# Tuning a minibinder against an EthD domain-containing protein

The target, an EthD domain-containing protein or one domain of it: MLIVREVFTAKPGQASKLAKLYKKAFASDPNSRVMTDMIGAYNTVVVEVETMNLAEFEKQMEEHKSGTPDPQMDPKLAEEMSKYTEMYISGRREIFQIVE

The starting binder, 84 residues long: SKKKEILSKMSNGEIAKLADFAAKQGNVELLEFVFSFLFKKIARQGAAAGVSGSVSRALRTLILFLFGLFFEADEIAKEQKRRQ

Backbone model:
């Protein structure tokens, strides 16, 4: 089992808005979480998603290039997602294996 | 406007491939444009279908895919600047 962690540095004053946007986007995924800094680097937003293994994660990434999944997104939420680049400065992806 | 016209004729998969190409070139500006266009297109498709509520698993995976492209594009763009 892997944790895919996406770490964003939000623009000043945008961290709460960015975190709420991601929370809405991932609300139906019980294997996800959205967090902000309490102690640490300011304006940090973190999204974590659990996935089975690296091969499955990579397969899902490639599927978007072969066709399209059904676009079942609330129109208002999708419009907000179209503007996410106005809320963040930089980011990184980290992948962890859960020790069992 | 010209970019919008071209993109309007493309499938979501073709747009995703263009986004991947932009990222690998370090073309952050094009990637941002393509990202915004894709989500606006998805919004119109959802409105036409009457969709409300949260997103599907496949669409959440697309979001994670696009985040990865931005991180890659930023790194490539930084490397290109350092070589100048």
């Amino acid at each position: 089992m892997l944790i895919v962690r996406e770490v964003f540095t939000a623009k000043p004053g945008q961290a709460s808005k960015l975190a709420k946007l991601y929370k809405k986007a991932f609300a139906s995924d019980p294997n996800s979480r959205v967090m902000t800094d309490m102690i640490g680097a300011y304006n940090t937003v973190v999204v974590e998603v659990e996935t089975m293994n690296l091969a499955e994660f990579e397969k899902q990434m490639e599927e978007h290039k072969s066709g399209t999944p059904d676009p079942q997104m609330d129109p208002k939420l999708a419009e907000e997602m179209s503007k996410y680049t106005e809320m963040y400065i930089s980011g990184r992806r980290e992948i962890f294996q859960i020790v069992e | 406007s010209k970019k919008k016209e071209i993109l309007s004729k493309m499938s979501n998969g073709e747009i995703a491939k263009l986004a991947d190409f932009a990222a690998k070139q370090g073309n952050v500006e094009l990637l941002e444009f393509v990202f915004s266009f894709l989500f606006k297109k998805i919004a119109r498709q959802g409105a036409a279908a009457g969709v409300s509520g949260s997103v599907s698993r496949a669409l959440r995976t697309l979001i994670l895919f696009l985040f990865g492209l931005f991180f890659e594009a930023d790194e490539i763009a930084k490397e290109q600047k350092r070589r100048q």

The site combines helices, strands and a long loop. Target Phe8, Tyr22, Phe26, Met81 and Tyr84 offer a largely hydrophobic surface, with charged target Glu6 and Arg93 nearby. The loop presents target Pro71, Met73 and Asp74. The binder engages mainly through its helices 3 and 4 and the loop between them, while its helix 2 meets target Lys65.

All structures here are predicted, and binding outcomes are computed from them rather than measured. Each candidate is made from the best design so far, called the reference, and compared with it. Residues belong to the binder unless marked as the target's.

## 1. Glu32 to Leu

Predicted binding strength for the Glu32 to Leu candidate is lower than for the reference. In helix 3, Glu32 rests against target Thr85. With leucine, the binder cannot be placed reliably, so there are no new contacts to inspect. A polar side chain may suit the neighborhood of the threonine hydroxyl better. The edit is dropped.

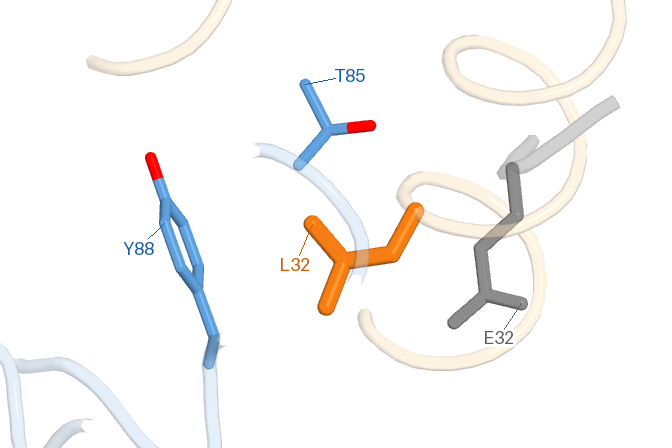
Glu32 to Leu, with the old side chain in gray, the new one in orange, and target Thr85 and Tyr88 in blue. Dashes in these pictures mark polar contacts in a single prediction; some don't hold up in repeat predictions, and the text doesn't count them.

## 2. Thr61 to Ser and Phe70 to Asn

Thr61 to Ser with Phe70 to Asn is expected to make a far poorer binder. Both sit in helix 4, where Thr61 touches target Gln60, Met61 and His64, and Phe70 lies against target Tyr84, Thr85 and Tyr88. Each edit removes nonpolar surface, but the modelled complex is uncertain and this pair alone cannot separate their effects. Neither is kept.

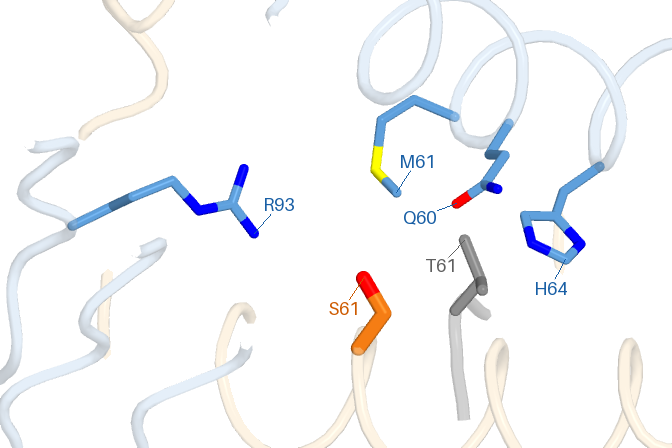
Thr61 to Ser, overlaid on the reference pose, with target Gln60, Met61, His64 and Arg93.

## 3. Phe70 to Asn

For Phe70 to Asn alone, the predicted outcome is a large loss of affinity. No dependable binding arrangement emerges, and this edit could by itself account for the previous result. A small polar amide probably cannot replace a phenyl ring against target Tyr84, Thr85 and Tyr88. Phe70 stays.

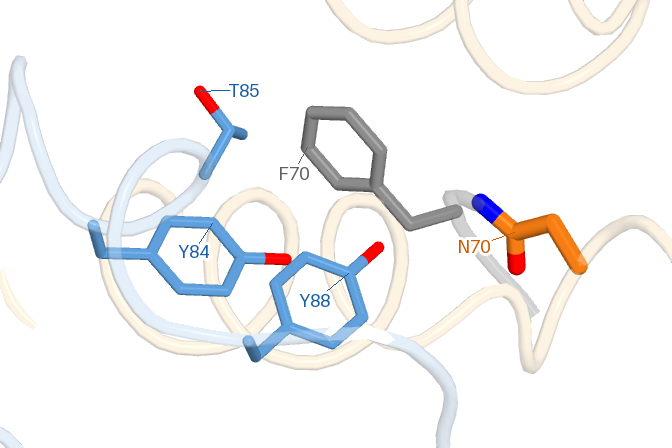
Phe70 to Asn, overlaid on the reference pose, with target Tyr84, Thr85 and Tyr88.

## 4. Phe67 to Met and Phe70 to Asn

With Phe67 to Met and Phe70 to Asn, the modelled interaction loses much of its strength. Phe67, one helical turn from Phe70, nestles among target Phe8, Tyr22, Met81 and Tyr84. Methionine is a flexible hydrophobic substitute, but where this candidate sits is unresolved. Because Asn70 is damaging alone, the result says little about Met67. Both edits are discarded.

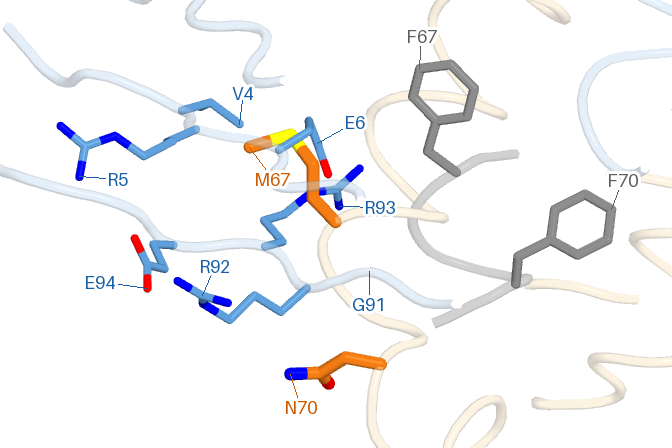
Phe67 to Met and Phe70 to Asn, overlaid on the reference pose, with target Glu6, Gly91, Arg92 and Arg93.

## 5. Lys40 to Tyr and Arg60 to Tyr

Computed binding strength with Lys40 to Tyr and Arg60 to Tyr is far lower than for the reference. Lys40 in helix 3 touches target Ser82. Arg60 in helix 4 leans on target Phe26, hydrogen bonds to target Ser28 and forms a salt bridge with target Asp29. Replacing two flexible cations with bulky rings may spoil fit or charge balance, but no trustworthy pose shows which edit matters. The reference stands.

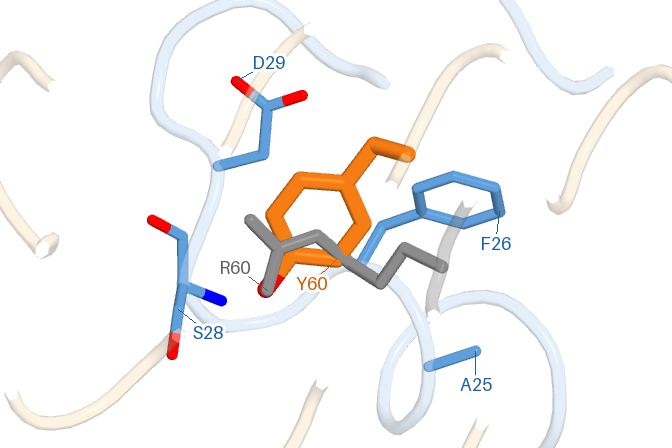
Arg60 to Tyr beside target Ala25, Phe26, Ser28 and Asp29.

## 6. Gly53 to Lys

Gly53 to Lys is predicted to give a much poorer binder. Gly53 lies in the loop between helices 3 and 4, where its backbone hydrogen bonds to target Asp74. The candidate's own contacts are uncertain. Glycine allows backbone angles and close approaches that other residues resist, so lysine may distort or crowd the loop. Gly53 is retained.

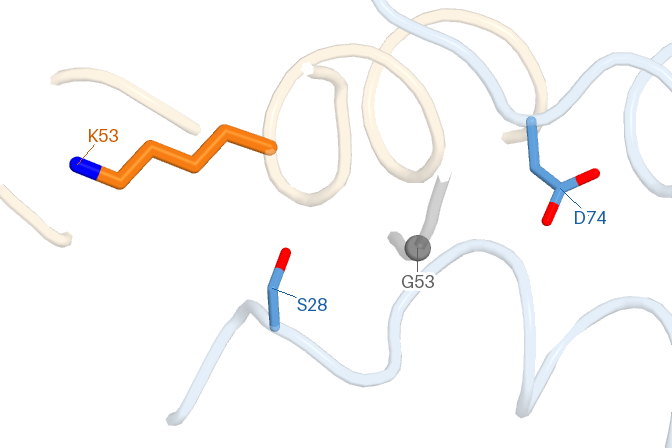
Gly53 to Lys, overlaid on the reference pose, with target Ser28 and Asp74.

## 7. Phe71 to Val

For Phe71 to Val, the prediction is essentially no change in affinity. Phe71 in helix 4 covers target strand residues Phe8, Gly91, Arg92 and Arg93. Valine reaches only target Gly91 and Arg92, and Leu64 loses touch with target Glu6. A smaller hydrophobic group seems sufficient here, but it brings no advantage and is not adopted.

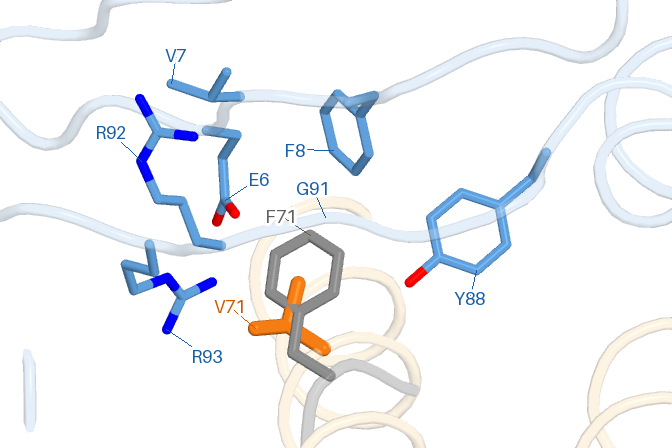
Phe71 to Val beside target Phe8, Gly91, Arg92 and Arg93.

## 8. Phe67 to Ser

With Phe67 to Ser, the modelled interaction gains greatly in strength. The ring's contacts with target Phe8, Tyr22, Met81 and Tyr84 give way to a hydrogen bond with target Glu6. Ile63 now reaches target Tyr22 and Ala16 meets target Lys65, while Arg60 loses its salt bridge and Leu64 its contact with target Glu6.

A hydroxyl is a good partner for a carboxylate, and removing the ring may also let this version of the binder settle more comfortably. The Ser67 candidate becomes the reference.

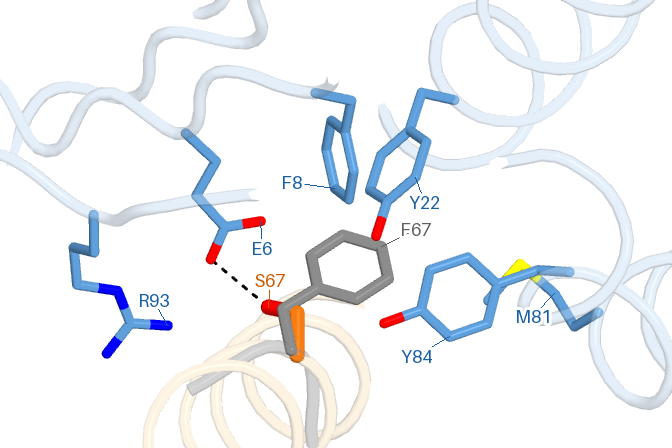
Phe67 to Ser among target Glu6, Phe8, Tyr22, Met81, Tyr84 and Arg93.

## 9. Leu59 to Ala

Predicted binding strength for Leu59 to Ala is higher than for the reference. Early in helix 4, both side chains touch target Pro71 and Met73, so the differences lie elsewhere. Lys40 gains contact with target Glu79, Ile42 shifts from target Met73 to target Pro71, and the Gly53 backbone regains its bond to target Asp74. Asn12 loses a hydrogen bond to target Asp70, and Val51 leaves target Gln72.

Alanine's small methyl group plausibly leaves room for the target loop to fit better. Ala59 is carried forward alongside Ser67.

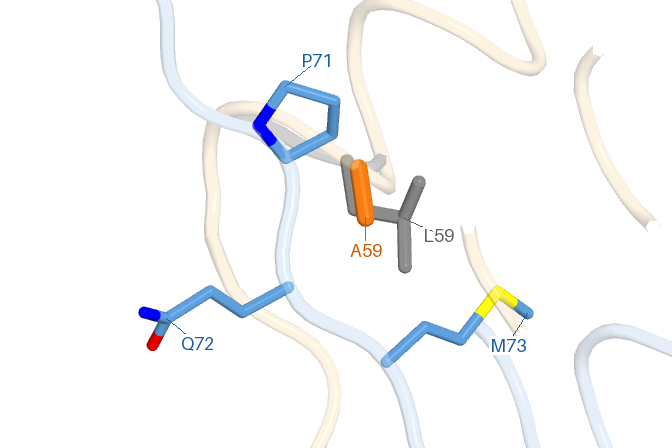
Leu59 to Ala beside target Pro71, Gln72 and Met73.

## 10. Phe70 to Asn

Phe70 to Asn, now in the updated reference, is expected to make a far poorer binder. Here Phe70 has only target Thr85 as a steady partner, yet its replacement again leaves the binder without a convincing placement. That contact hardly explains so large an effect; the ring may also support the binder's own structure. The edit is rejected.

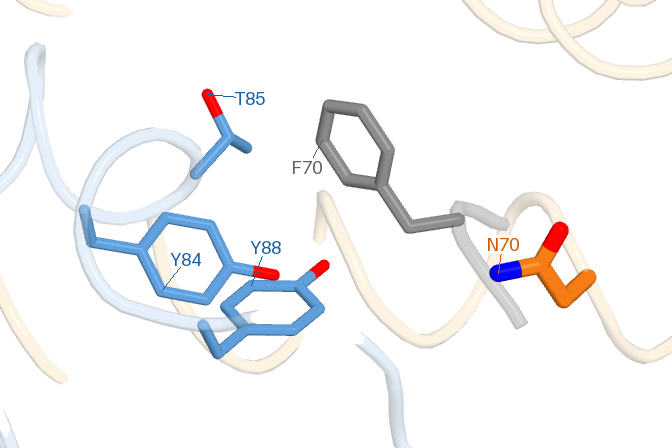
Phe70 to Asn, overlaid on the reference pose, near target Tyr84, Thr85 and Tyr88.

## 11. Phe35 to Ile and Ser67 to Phe

For Phe35 to Ile with Ser67 to Phe, the predicted outcome is a gain of affinity. In helix 3, Phe35 contacts target Met81, Ser82 and Tyr84, whereas Ile35 meets target Tyr84 and Thr85. Position 67 trades hydrogen bonds with target Glu6 and Arg93 for packing against target Glu6, Phe8, Tyr22, Phe26 and Tyr84. Ser36 gains a hydrogen bond to the backbone of target Ser82, Phe39 reaches target Tyr84 and Leu64 returns to target Glu6, while Ile63 leaves target Tyr22.

Removing Phe67 helps in candidate 8, so the ring's value appears to depend on its surroundings. Smaller residues at 35 and 59 may let it sit better, though neither of the present edits is tested alone in this background. Both enter the reference.

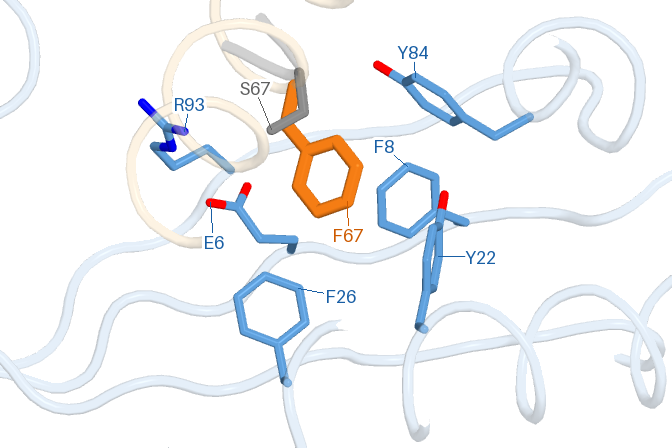
Ser67 to Phe among target Glu6, Phe8, Tyr22, Phe26, Tyr84 and Arg93.

## 12. Asn27 to Asp and Ile42 to Val

With Asn27 to Asp and Ile42 to Val, the modelled interaction keeps about the same strength. Loop position 27 has no lasting target contact in either form. In helix 3, valine touches target Pro71 as isoleucine does, suggesting that the extra carbon is dispensable. Ala59 and Ile63 pick up target Met73, and Thr61 picks up target Gln60, without evident benefit. The reference is unchanged.

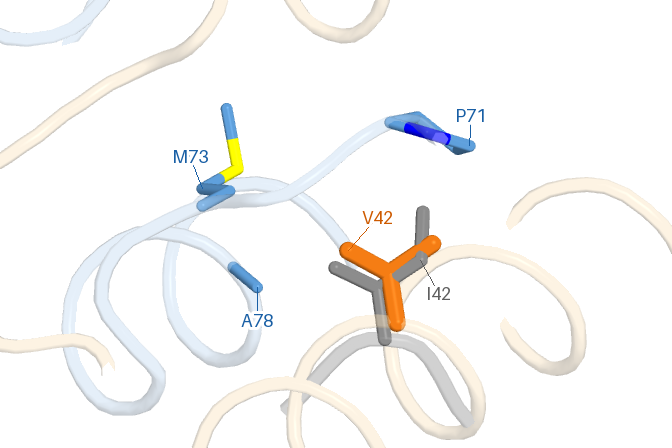
Ile42 to Val beside target Pro71, Met73 and Ala78.

## 13. Gly13 to Ala

Computed binding strength for Gly13 to Ala is roughly level with the reference. Gly13 in helix 2 only grazes the target from His64 to Gly67, while alanine rests against target Lys65 and Ser66. The methyl group fits, but probably buries too little surface against these polar residues to matter. It is not carried forward.

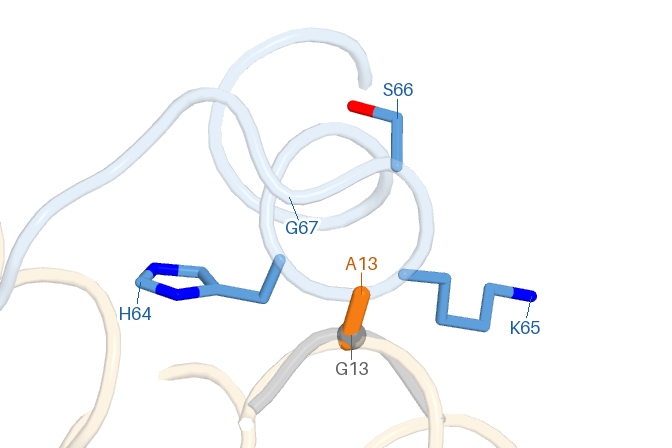
Gly13 to Ala beside target His64, Lys65, Ser66 and Gly67.

## 14. Glu32 to Asp and Ser54 to Met

Glu32 to Asp with Ser54 to Met is expected to bind on par with the reference. Where Glu32 only brushes target Thr85, aspartate hydrogen bonds to it, but also sits near the like charge of target Glu86. Those effects may cancel. In the loop, Met54 adds contact with target Gln72 and preserves the hydrogen bond with target Asp74, which runs between backbones and needs no serine hydroxyl. Neither edit is adopted.

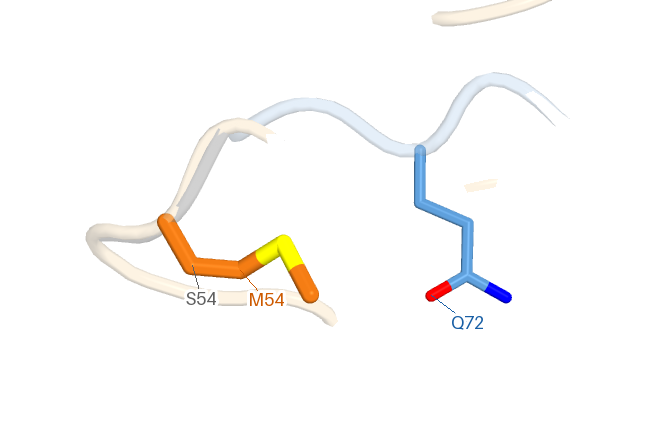
Ser54 to Met beside target Gln72.

## 15. Arg60 to Ile and Thr61 to Ser

For Arg60 to Ile with Thr61 to Ser, the prediction is little or no change in affinity. Isoleucine keeps the contact with target Phe26 but gives up target Ser28 and Asp29. Serine preserves threonine's hydrogen bond to target His64 and adds one through its backbone, while Glu32 settles against target Thr85. Arginine's charge thus appears dispensable here, unless Ser61 is compensating for its loss. The reference holds.

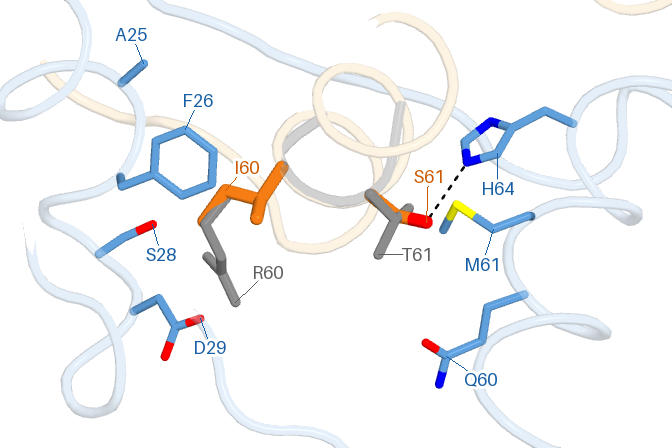
Arg60 to Ile and Thr61 to Ser with target Phe26, Ser28, Asp29, Gln60, Met61 and His64.

## 16. Phe39 to Asn and Ala59 to Phe

With Phe39 to Asn and Ala59 to Phe, the modelled interaction weakens sharply. Phe39 in helix 3 spans target Met73, Met81, Ser82 and Tyr84, and Ala59 sits against target Pro71. The candidate has no reliable docked structure. Asparagine may strip away hydrophobic packing and phenylalanine may crowd the target loop, but their shares cannot be separated. Both are dropped.

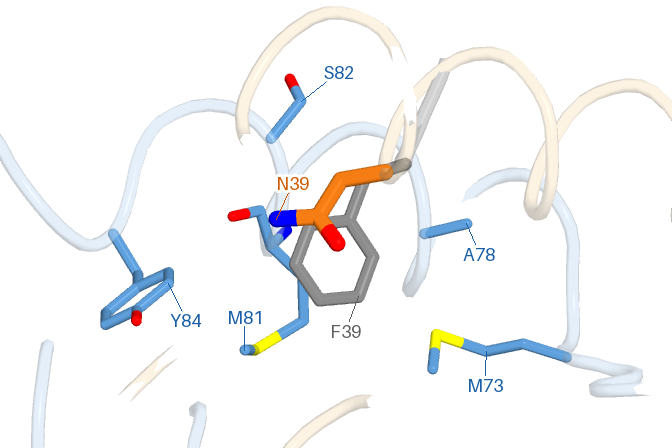
Phe39 to Asn, overlaid on the reference pose, with target Met73, Ala78, Met81, Ser82 and Tyr84.

## What this target wants from a binder

Candidate 11 is the best overall, with a confidently modelled interface and far stronger predicted binding than the start. Since position 67 returns to phenylalanine, its net edits are Phe35 to Ile and Leu59 to Ala.

Its sequence: SKKKEILSKMSNGEIAKLADFAAKQGNVELLEFVISFLFKKIARQGAAAGVSGSVSRAARTLILFLFGLFFEADEIAKEQKRRQ

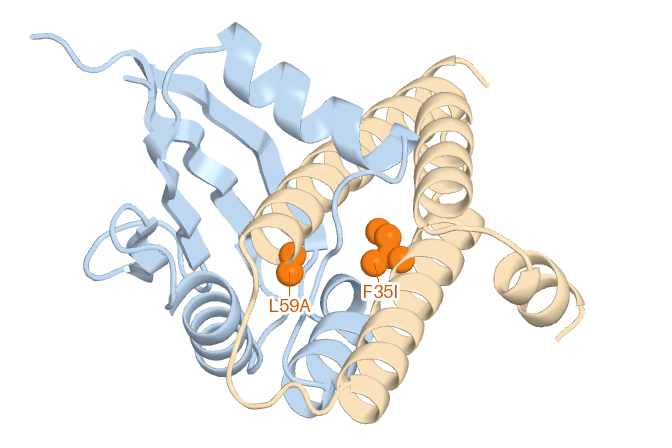
The final complex, with the target in pale blue, the binder in pale orange and the side chains that differ from the start as orange spheres.

The predictions favor a broad hydrophobic face. Phe39, Ile63, Leu64, Phe65 and Phe67 cover the target's aromatic residues and methionines, although the roles of positions 63 to 65 rest on modelled contacts alone. Phe70 lies against target Thr85 and Tyr88, and every candidate with asparagine there fares far worse. Around this face, the loop from Gly53 to Ser56 supplies backbone hydrogen bonds, and Asp20 pairs with target Lys65.

They also favor restraint in size. Alanine is preferred to leucine at 59. At 67, serine beats phenylalanine in the starting design, yet the best design holds the ring together with Ile35 and Ala59, so these positions are best judged as a group. Position 71 accepts a smaller hydrophobic residue and position 13 accepts alanine, while Val42, Met54, Ile60 and Ser61 are tolerated in the pairs tried.

Besides Asn70, the predictions argue against lysine in place of Gly53 and leucine in place of an acidic residue at 32. They also disfavor two combinations: tyrosines at 40 and 60, and asparagine at 39 with phenylalanine at 59.